The starting design was a 93-residue minibinder against a bacterial enzyme of the catechol 2,3-dioxygenase-like lactoylglutathione lyase family. All structures and binding effects described here were inferred by computation, not observed.

Target sequence: MDWKLEVLVIPVSDVDRAKEFYAGKLGFSLDTDFAPNEHFRVVQVTPPGSACSIVFGKGLPTGSQMKGCQFVVADIAAAADQLTGAGIEHSGMVHFADGAQTPGRDPQDADYGTFVFFDDPDGNTWSVQQGKR

Starting design: EEEGEEGEEGEEEEEEFFEELMREAERFYKAFKELKKENPNLDLNDFEEEFMLYVAAKLDELMEELGLSEERALEWMWKIWLLLRAFRREERQ

Predicted starting complex, target first:
């Protein structure tokens, strides 16, 4: 039986700022932005090509800052350029050598060997990994 | 002990209200499907928004009249939202 991760709920302190970051700067599809009252708001965005959505808002079941979640992309240099063009601070392309994070693309350009790290405005952390082309 | 017993009974009563809201969501969705047969342009998003407005109003009443905590009301709102996502997936089929 297949298991599919459908929704990732992340904590934010300013819903409009988060919406601008994910839907605006990152260009994720805005599926829903709905507030039935002043205590509950759901904003759902979906990364291009993803079946999993990111949800944030007000009154949602979240914990501390989200860490350790990862996107996979077909072209990590293009992803890094997209982050830069959107004014999003990031690590640049990095790889791991001898257990250390090392600047630059993986020397062998192996699938899954190159990463970019960035944070959202609330300190939720993301990694982006070069997948298969 | 009385506080413990009353708190436990209050939780069971709150769950019964929640279960009725879930049954109402299922009934509203069933009604939506019947209406869509005659009005194919009906949008599931409009149904979801209308139902969540009803749920929010109902939970506000329970908070004011029966002392339902805001934390509990928000938990119910979220779970009902998850049910509505199940209806979205059925519509995509």
């Amino acid at each position: 039986m297949d298991w599919k991760l459908e929704v990732l709920v992340i904590p934010v302190s300013d819903v409009d700022r988060a919406k601008e970051f994910y839907a605006g700067k990152l260009g994720f599809s805005l599926d829903t932005d709905f507030a039935p009252n002043e205590h509950f708001r759901v904003v759902q965005v979906t990364p291009p090509g993803s079946a999993c959505s990111i949800v944030f808002g007000k009154g949602l079941p979240t914990g501390s800052q989200m860490k350790g979640c990862q996107f996979v992309v077909a072209d990590i240099a293009a992803a890094a350029d997209q982050l830069t063009g959107a004014g999003i601070e990031h690590s640049g392309m990095v790889h791991f050598a001898d257990g250390a994070q090392t600047p630059g693309r993986d020397p062998q350009d192996a699938d899954y060997g190159t990463f970019v790290f960035f944070d959202d405005p609330d300190g939720n952390t993301w990694s982006v990994q070069q997948g298969k082309r | 002990e009385e506080e413990g017993e009353e708190g436990e009974e209050g939780e069971e009563e709150e769950e019964e209200f929640f279960e009725e809201l879930m049954r109402e969501a299922e009934r509203f969705y069933k009604a939506f499907k019947e209406l869509k047969k005659e009005n194919p342009n009906l949008d599931l998003n409009d149904f979801e928004e209308e139902f969540m407005l009803y749920v929010a109003a109902k939970l506000d009443e329970l908070m004011e009249e029966l002392g339902l905590s805001e934390e509990r009301a928000l938990e119910w709102m979220w779970k009902i939202w998850l049910l509505l996502r199940a209806f979205r997936r059925e519509e995509r089929q």

The binder lay with its second and third helices against the target's strands and loops. On helix 2, Glu49, Met52, Leu53 and Ala56 covered target Phe34, Pro36 and Asn37. On helix 3, Glu70, Leu74 and Met77 met the target loop bearing His39 and Phe40, while Trp78 and Trp81 rested on largely nonpolar surface. Farther along, binder Arg85, Arg88 and Arg89 made polar contacts with a patch formed by target Glu6, Thr32 and Gln44.

## Variant 1: W78L

With W78L, predicted binding weakened relative to the starting design, which remained the running best. Binder Trp78 had lain against target Val9, Phe40, Val55, Leu60 and Pro61, and the leucine variant could not be placed reliably. Leucine was probably too small to span this hydrophobic patch.

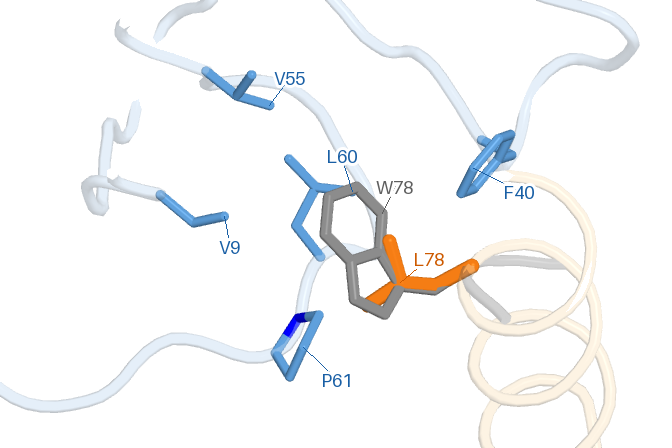
W78L beside target Val9, Phe40, Val55, Leu60 and Pro61, with the old side chain gray, the new one orange and target residues blue. Throughout, dashed lines are the polar contacts of just the one model drawn; a bond that most other predictions lack is treated as absent in the text.

## Variant 2: L74F and R85W

There was reason to expect that L74F with R85W made binding weaker, and both were dropped. Binder Leu74 had touched target His39, Phe40 and Gly59, while Arg85 had formed a salt bridge to target Glu6 and a hydrogen bond to Gln44. No dependable binding geometry emerged. Added bulk, lost charge or both may have been responsible.

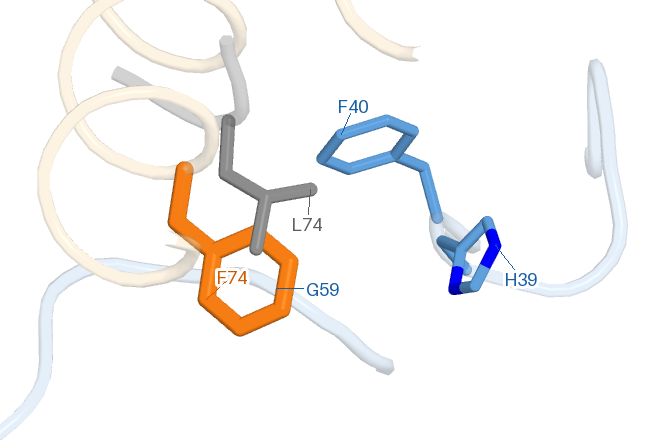
L74F near target His39, Phe40 and Gly59.

## Variant 3: L53Y and R89Y

The variant with L53Y and R89Y was predicted to roughly keep the affinity of the running best, and was not adopted. Binder Tyr53 covered target Phe34 and Pro36 as leucine had. Tyr89 traded a salt bridge with target Glu6 for simple packing, suggesting that this bridge was dispensable.

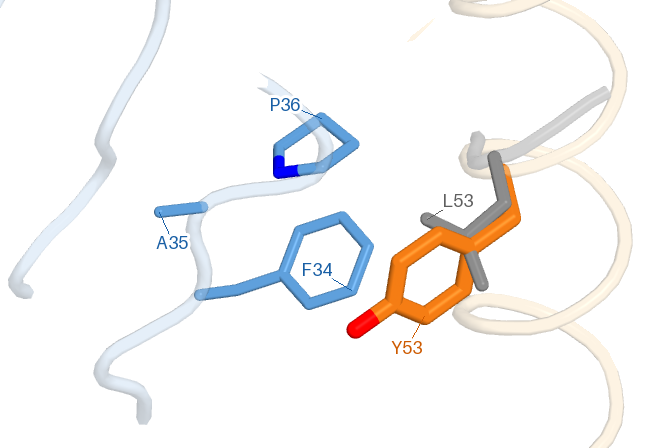
L53Y beside target Phe34, Ala35 and Pro36.

## Variant 4: E49N and R89N

E49N with R89N left predicted binding essentially unchanged, so the running best stood. Binder Asn49 still leaned on target Phe34, while the short, neutral Asn89 only grazed target Glu6. Again, losing that salt bridge seemed to cost little.

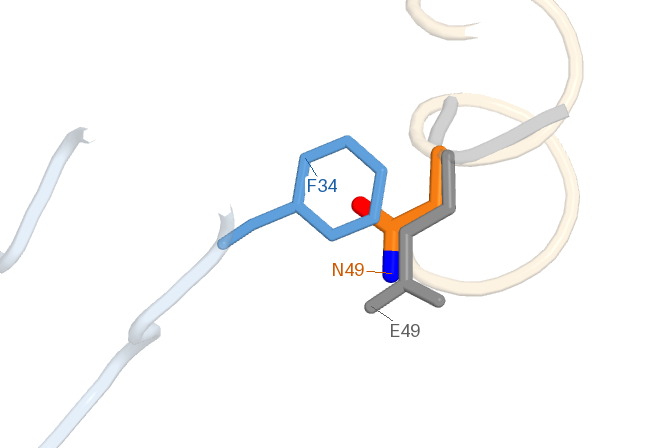
E49N beside target Phe34.

## Variant 5: M77V and R89N

M77V with R89N was expected to make binding weaker, and was discarded. Binder Met77 had reached target Pro36 and Phe40, and Arg89 had paired with target Glu6, but the variant had no trustworthy placement. Because R89N had been tolerated alongside E49N, the short, branched valine was the likelier cause, though it was never tested alone.

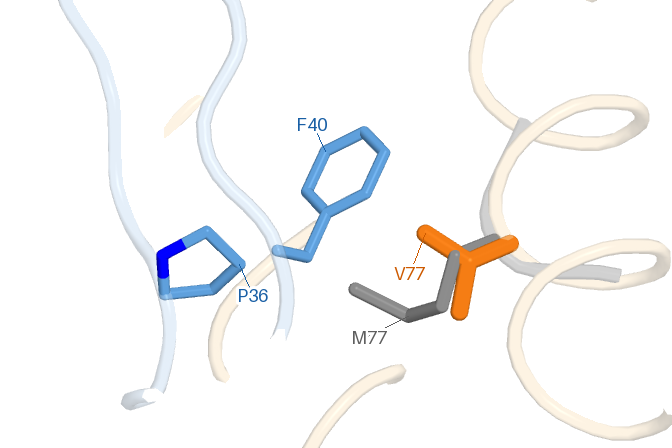
M77V near target Pro36 and Phe40.

## Variant 6: R89K

The R89K variant was predicted to hold about the same affinity, and the running best stayed. Binder Lys89 preserved the positive charge and the salt bridge to target Glu6, consistent with a conservative swap.

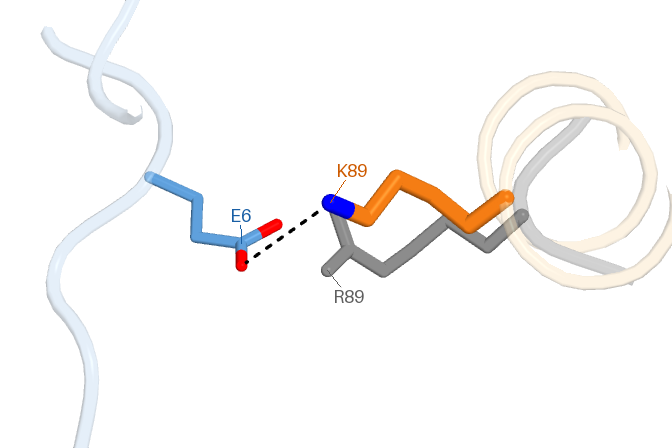
R89K beside target Glu6.

## Variant 7: E70Q and E75M

With E70Q and E75M, predicted binding improved, and both entered the running best. Binder Gln70 stayed against target His39 but lost glutamate's hydrogen bond to it. Position 75 had no lasting target contact before or after. Both swaps removed negative charge, which might suit a site bearing acidic residues, but the contacts did not explain the gain.

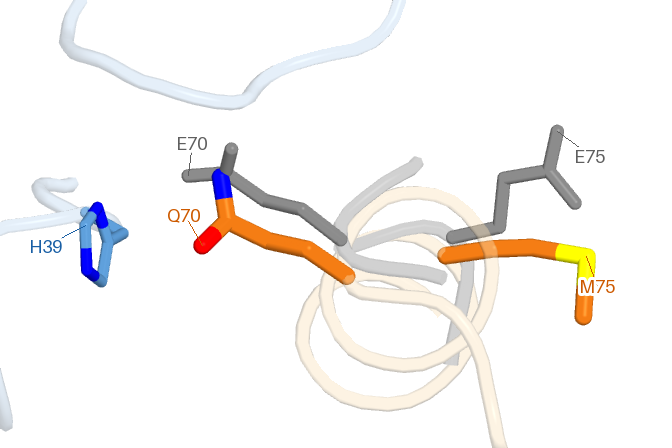
E70Q and E75M with target His39.

## Variant 8: A56G and R89Y

There was reason to expect that A56G with R89Y made binding neither stronger nor weaker, and neither was kept. Binder Gly56, like alanine, merely brushed target Pro36 and Asn37. Tyr89 gave up the bridge to target Glu6 and skimmed Lys4. Binder Asp60 gained packing and a hydrogen bond with target Asn37, without evident net benefit.

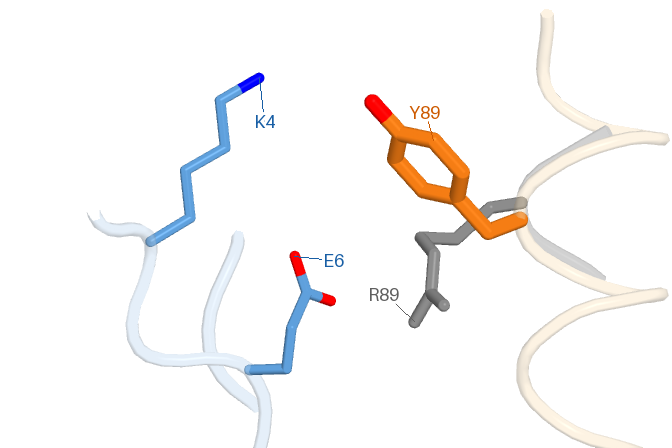
R89Y near target Lys4 and Glu6.

## Variant 9: L74N

The L74N variant was predicted to gain affinity and became the running best. Binder Asn74 retained leucine's contacts with target Phe40 and Gly59, and replaced packing against His39 with a hydrogen bond to its backbone. An amide of similar size to leucine probably suited this loop because it could fit the space and satisfy a polar backbone group.

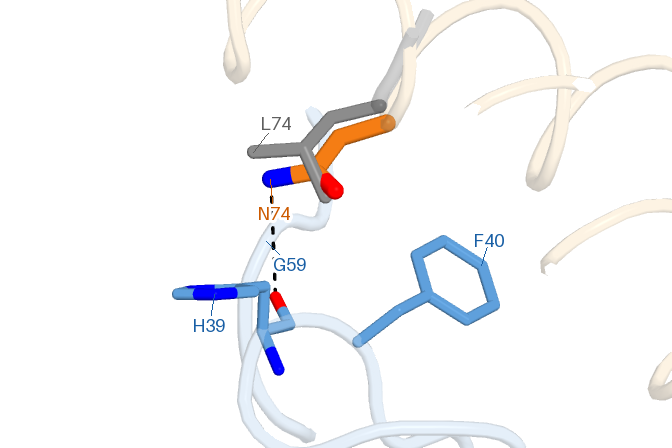
L74N beside target His39, Phe40 and Gly59.

## Variant 10: K79R

After K79R, predicted binding was about level with the running best, and lysine was retained. Neither side chain at this helix 3 position steadily engaged the target, and the charge was the same.

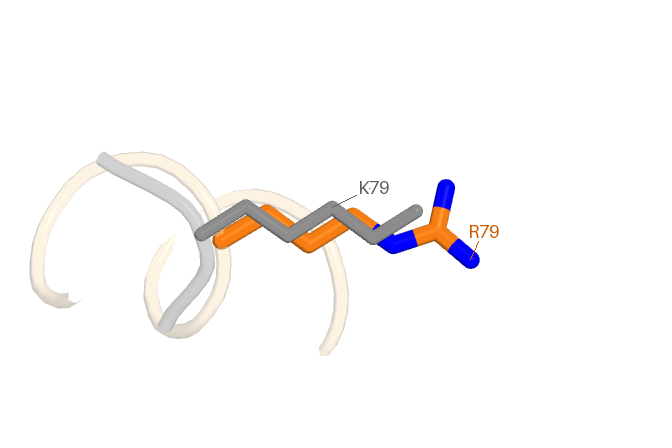
K79R, with no target residue near enough to be drawn.

## Variant 11: E49Y and W78I

There was reason to expect that E49Y with W78I made binding far weaker, and the pair was rejected. Binder Tyr49 still met target Phe34. Ile78 held target Phe40, Leu60 and Pro61 but no longer reached the strand residues Val9 and Val55. New contacts from binder Met77 and Trp81 did not compensate. As with W78L, the smaller side chain probably underfilled the patch, although E49Y may have contributed.

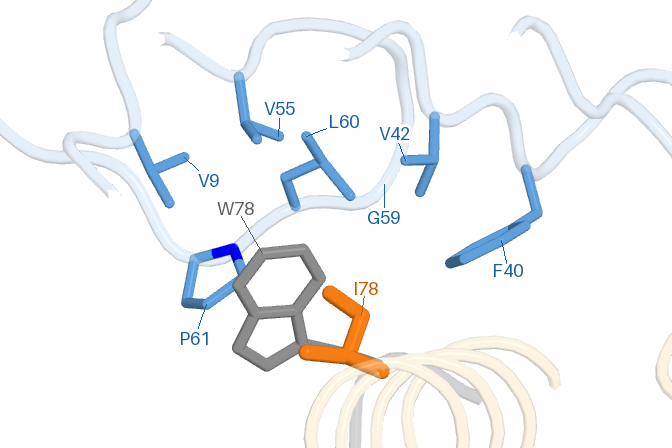
W78I among target Val9, Phe40, Val42, Val55, Gly59, Leu60 and Pro61.

## Variant 12: E48M and W81F

The variant with E48M and W81F was predicted to gain affinity, and both were carried forward. Binder Met48 reached target Phe34, where glutamate had made no stable contact. Phe81 kept target Val42 and exchanged Gln44 for Thr32. Binder Met52 also gained target Pro36 and Phe40, and Arg85 settled against target Glu6, while Leu53 left Phe34. A new nonpolar contact and a smaller ring may together have seated the helices better.

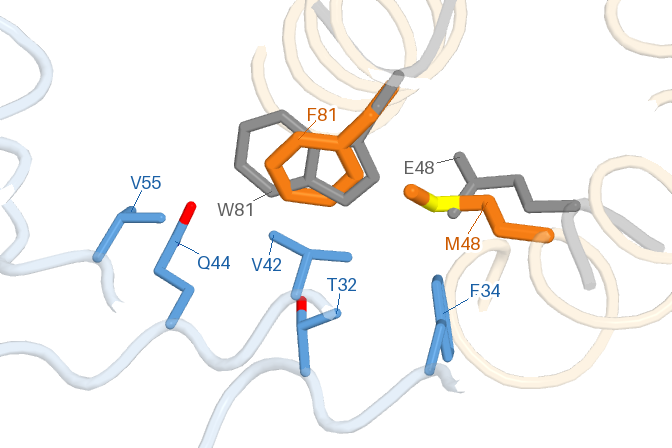
W81F and E48M with target Thr32, Phe34, Val42, Gln44 and Val55.

## Variant 13: E49D and L53V

With E49D and L53V, predicted binding weakened, and both were set aside. Binder Asp49 stayed on target Phe34, and Val53 shifted from Pro36 to Phe34. Binder Met48 lost target Phe34 and Met52 lost Phe40, suggesting that the shorter pair disturbed neighboring packing.

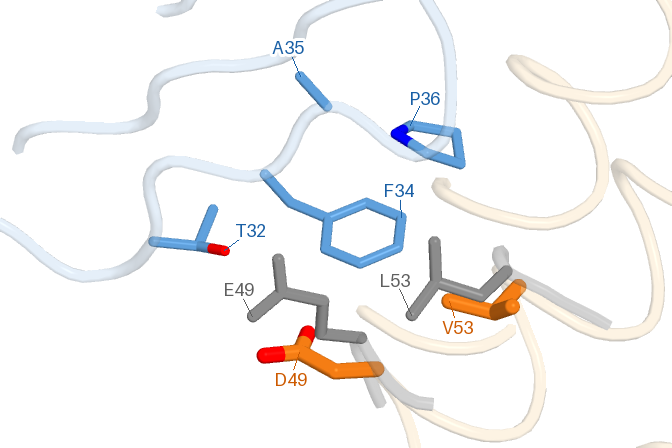
E49D and L53V near target Thr32, Phe34, Ala35 and Pro36.

## Variant 14: L53K and R89K

L53K with R89K was expected to make binding stronger, giving a new running best. Binder Lys53 still lay on target Pro36, presumably through its hydrocarbon stem, and Lys89 kept the bridge to target Glu6. Binder Glu49 gained a hydrogen bond to the target's Ala35 backbone, while Trp78 reached target Val7 and Phe81 reached Phe34. Binder Ala56 and Arg88 lost contact with target Pro36 and Asp31, respectively. R89K alone had been neutral, pointing toward L53K, though in an earlier background.

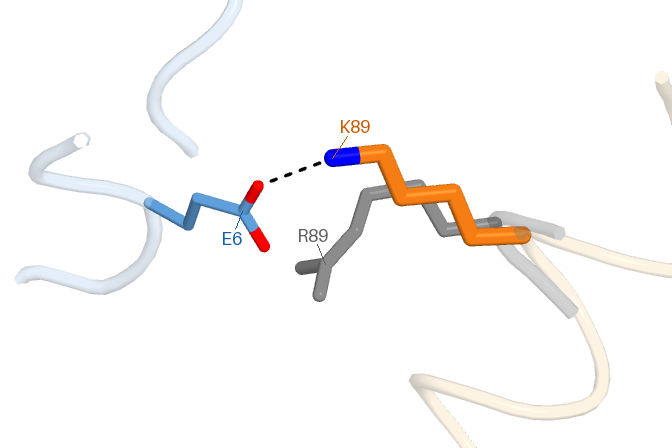
R89K next to target Glu6.

## Variant 15: F17L and A86Q

The variant with F17L and A86Q was predicted to keep similar affinity, and was not taken up. Binder position 17, on helix 1, had no sustained target contact either way. Gln86 added a hydrogen bond to target Glu6, and Arg88 regained one to the target's Asp31 backbone. Such bonds may have done little more than replace bonds to water.

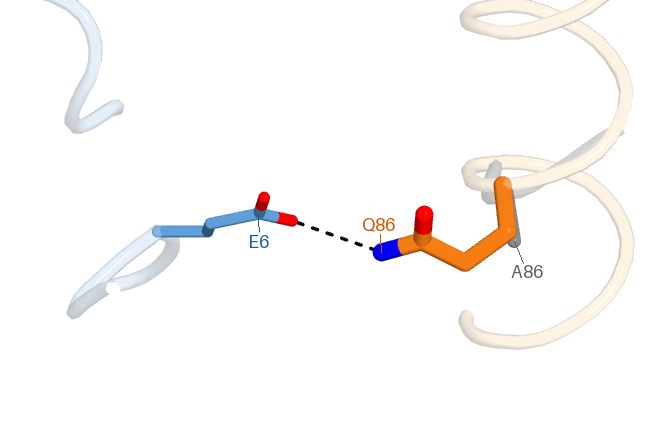
A86Q beside target Glu6.

## Variant 16: E49D and R88F

Predicted binding weakened with E49D and R88F, and the running best stood. Binder Asp49 still touched target Phe34 but lost the Ala35 backbone bond, plausibly for lack of reach. Phe88 forfeited arginine's hydrogen bonds to target Thr32 and Gln44 and found no lasting partner. Binder Met52 and Phe81 also lost some packing, despite gains at Asn45, Ala56 and Arg92. Either swap could have been responsible.

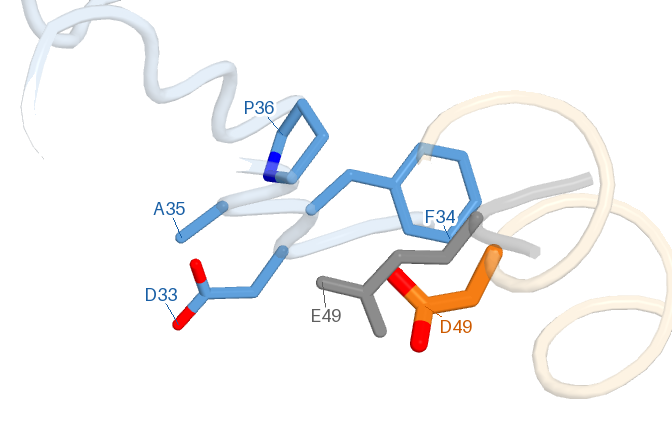
E49D near target Asp33, Phe34, Ala35 and Pro36.

## Variant 17: M48Q and R85Q

There was reason to expect that M48Q with R85Q made binding weaker, and neither was retained. Binder Gln48 remained on target Phe34. Arg85 had engaged target Glu6 through both charge and backbone, along with Val7, Gln44 and Ser53, whereas Gln85 kept only a hydrogen bond to Gln44. Binder Glu49 also lost target Ala35, and Phe81 lost Thr32. The broken arginine network seemed the likelier cause, but the swaps were not separated.

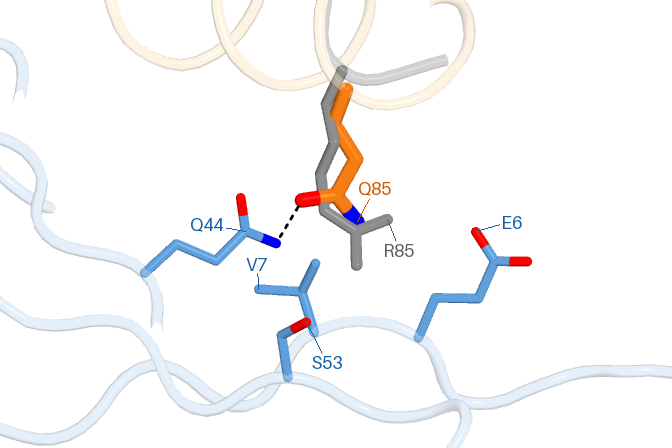
R85Q with target Glu6, Val7, Gln44 and Ser53.

## Variant 18: M77L

The M77L variant was predicted to roughly match the affinity of the running best, and methionine stayed. Binder Leu77 kept target Phe40 but lost Pro36, suggesting that the proline contact was expendable at this position.

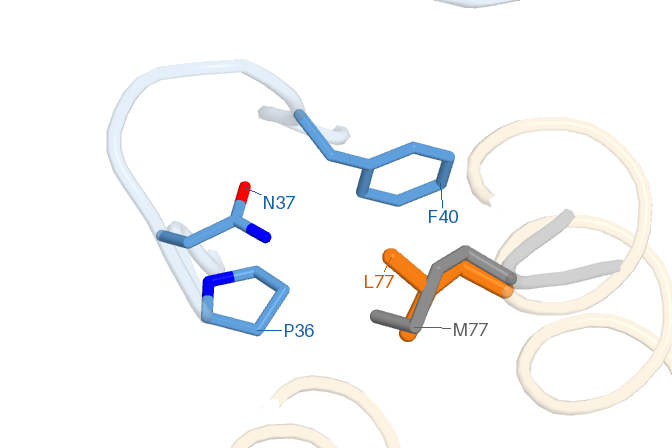
M77L near target Pro36, Asn37 and Phe40.

## Variant 19: M52L and A86Q

With M52L and A86Q, predicted binding was about unchanged, and neither was adopted. Binder Leu52 held target Pro36 and exchanged Phe40 for Phe34, apparently an even hydrophobic trade. Gln86 again bonded to target Glu6 with no clear benefit.

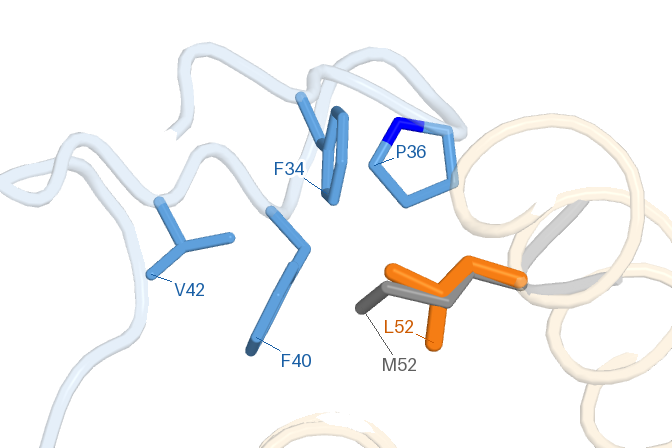
M52L among target Phe34, Pro36, Phe40 and Val42.

## The resulting design

Variant 14 was the overall best, carrying E48M, L53K, E70Q, L74N, E75M, W81F and R89K. It was predicted to bind far better than the starting design, with a confidently modelled interface.

Final sequence: EEEGEEGEEGEEEEEEFFEELMREAERFYKAFKELKKENPNLDLNDFMEEFMKYVAAKLDELMEELGLSQERANMWMWKIFLLLRAFRKEERQ

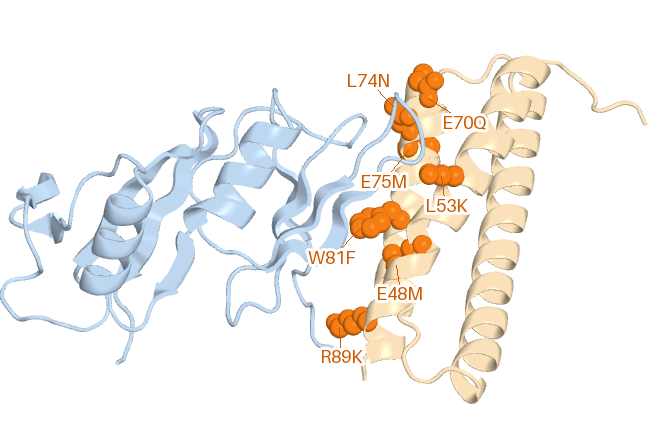
The whole final complex, with the target pale blue, the binder pale orange and side chains that differ from the start as orange spheres.

## What this target wants

The predictions favored a hydrophobic center with polar contacts at either end. At the center, binder position 78 was best served by tryptophan, broad enough to join the target's strand valines to Phe40, Leu60 and Pro61. Methionine or leucine served at binder positions 52 and 77, and Met48 and Phe81 were favored as a pair around target Phe34.

At one end, the predictions favored binder Asn74 bonding to the target's His39 backbone. At the other, they favored retaining the long, charged Arg85 and Arg88 against target Glu6, Thr32 and Gln44, although that evidence came from paired swaps. So did the support for binder Lys53, for glutamate's reach at 49, and for neutral residues at 70 and 75. Position 89 was permissive, and an extra hydrogen bond from 86 brought no evident gain.

The clearest thing to avoid was a smaller aliphatic residue at binder position 78. Aspartate at 49, valine at 53 or 77, phenylalanine at 74, and replacements for Arg85 or Arg88 also warranted caution, since each appeared only in paired swaps predicted to weaken binding.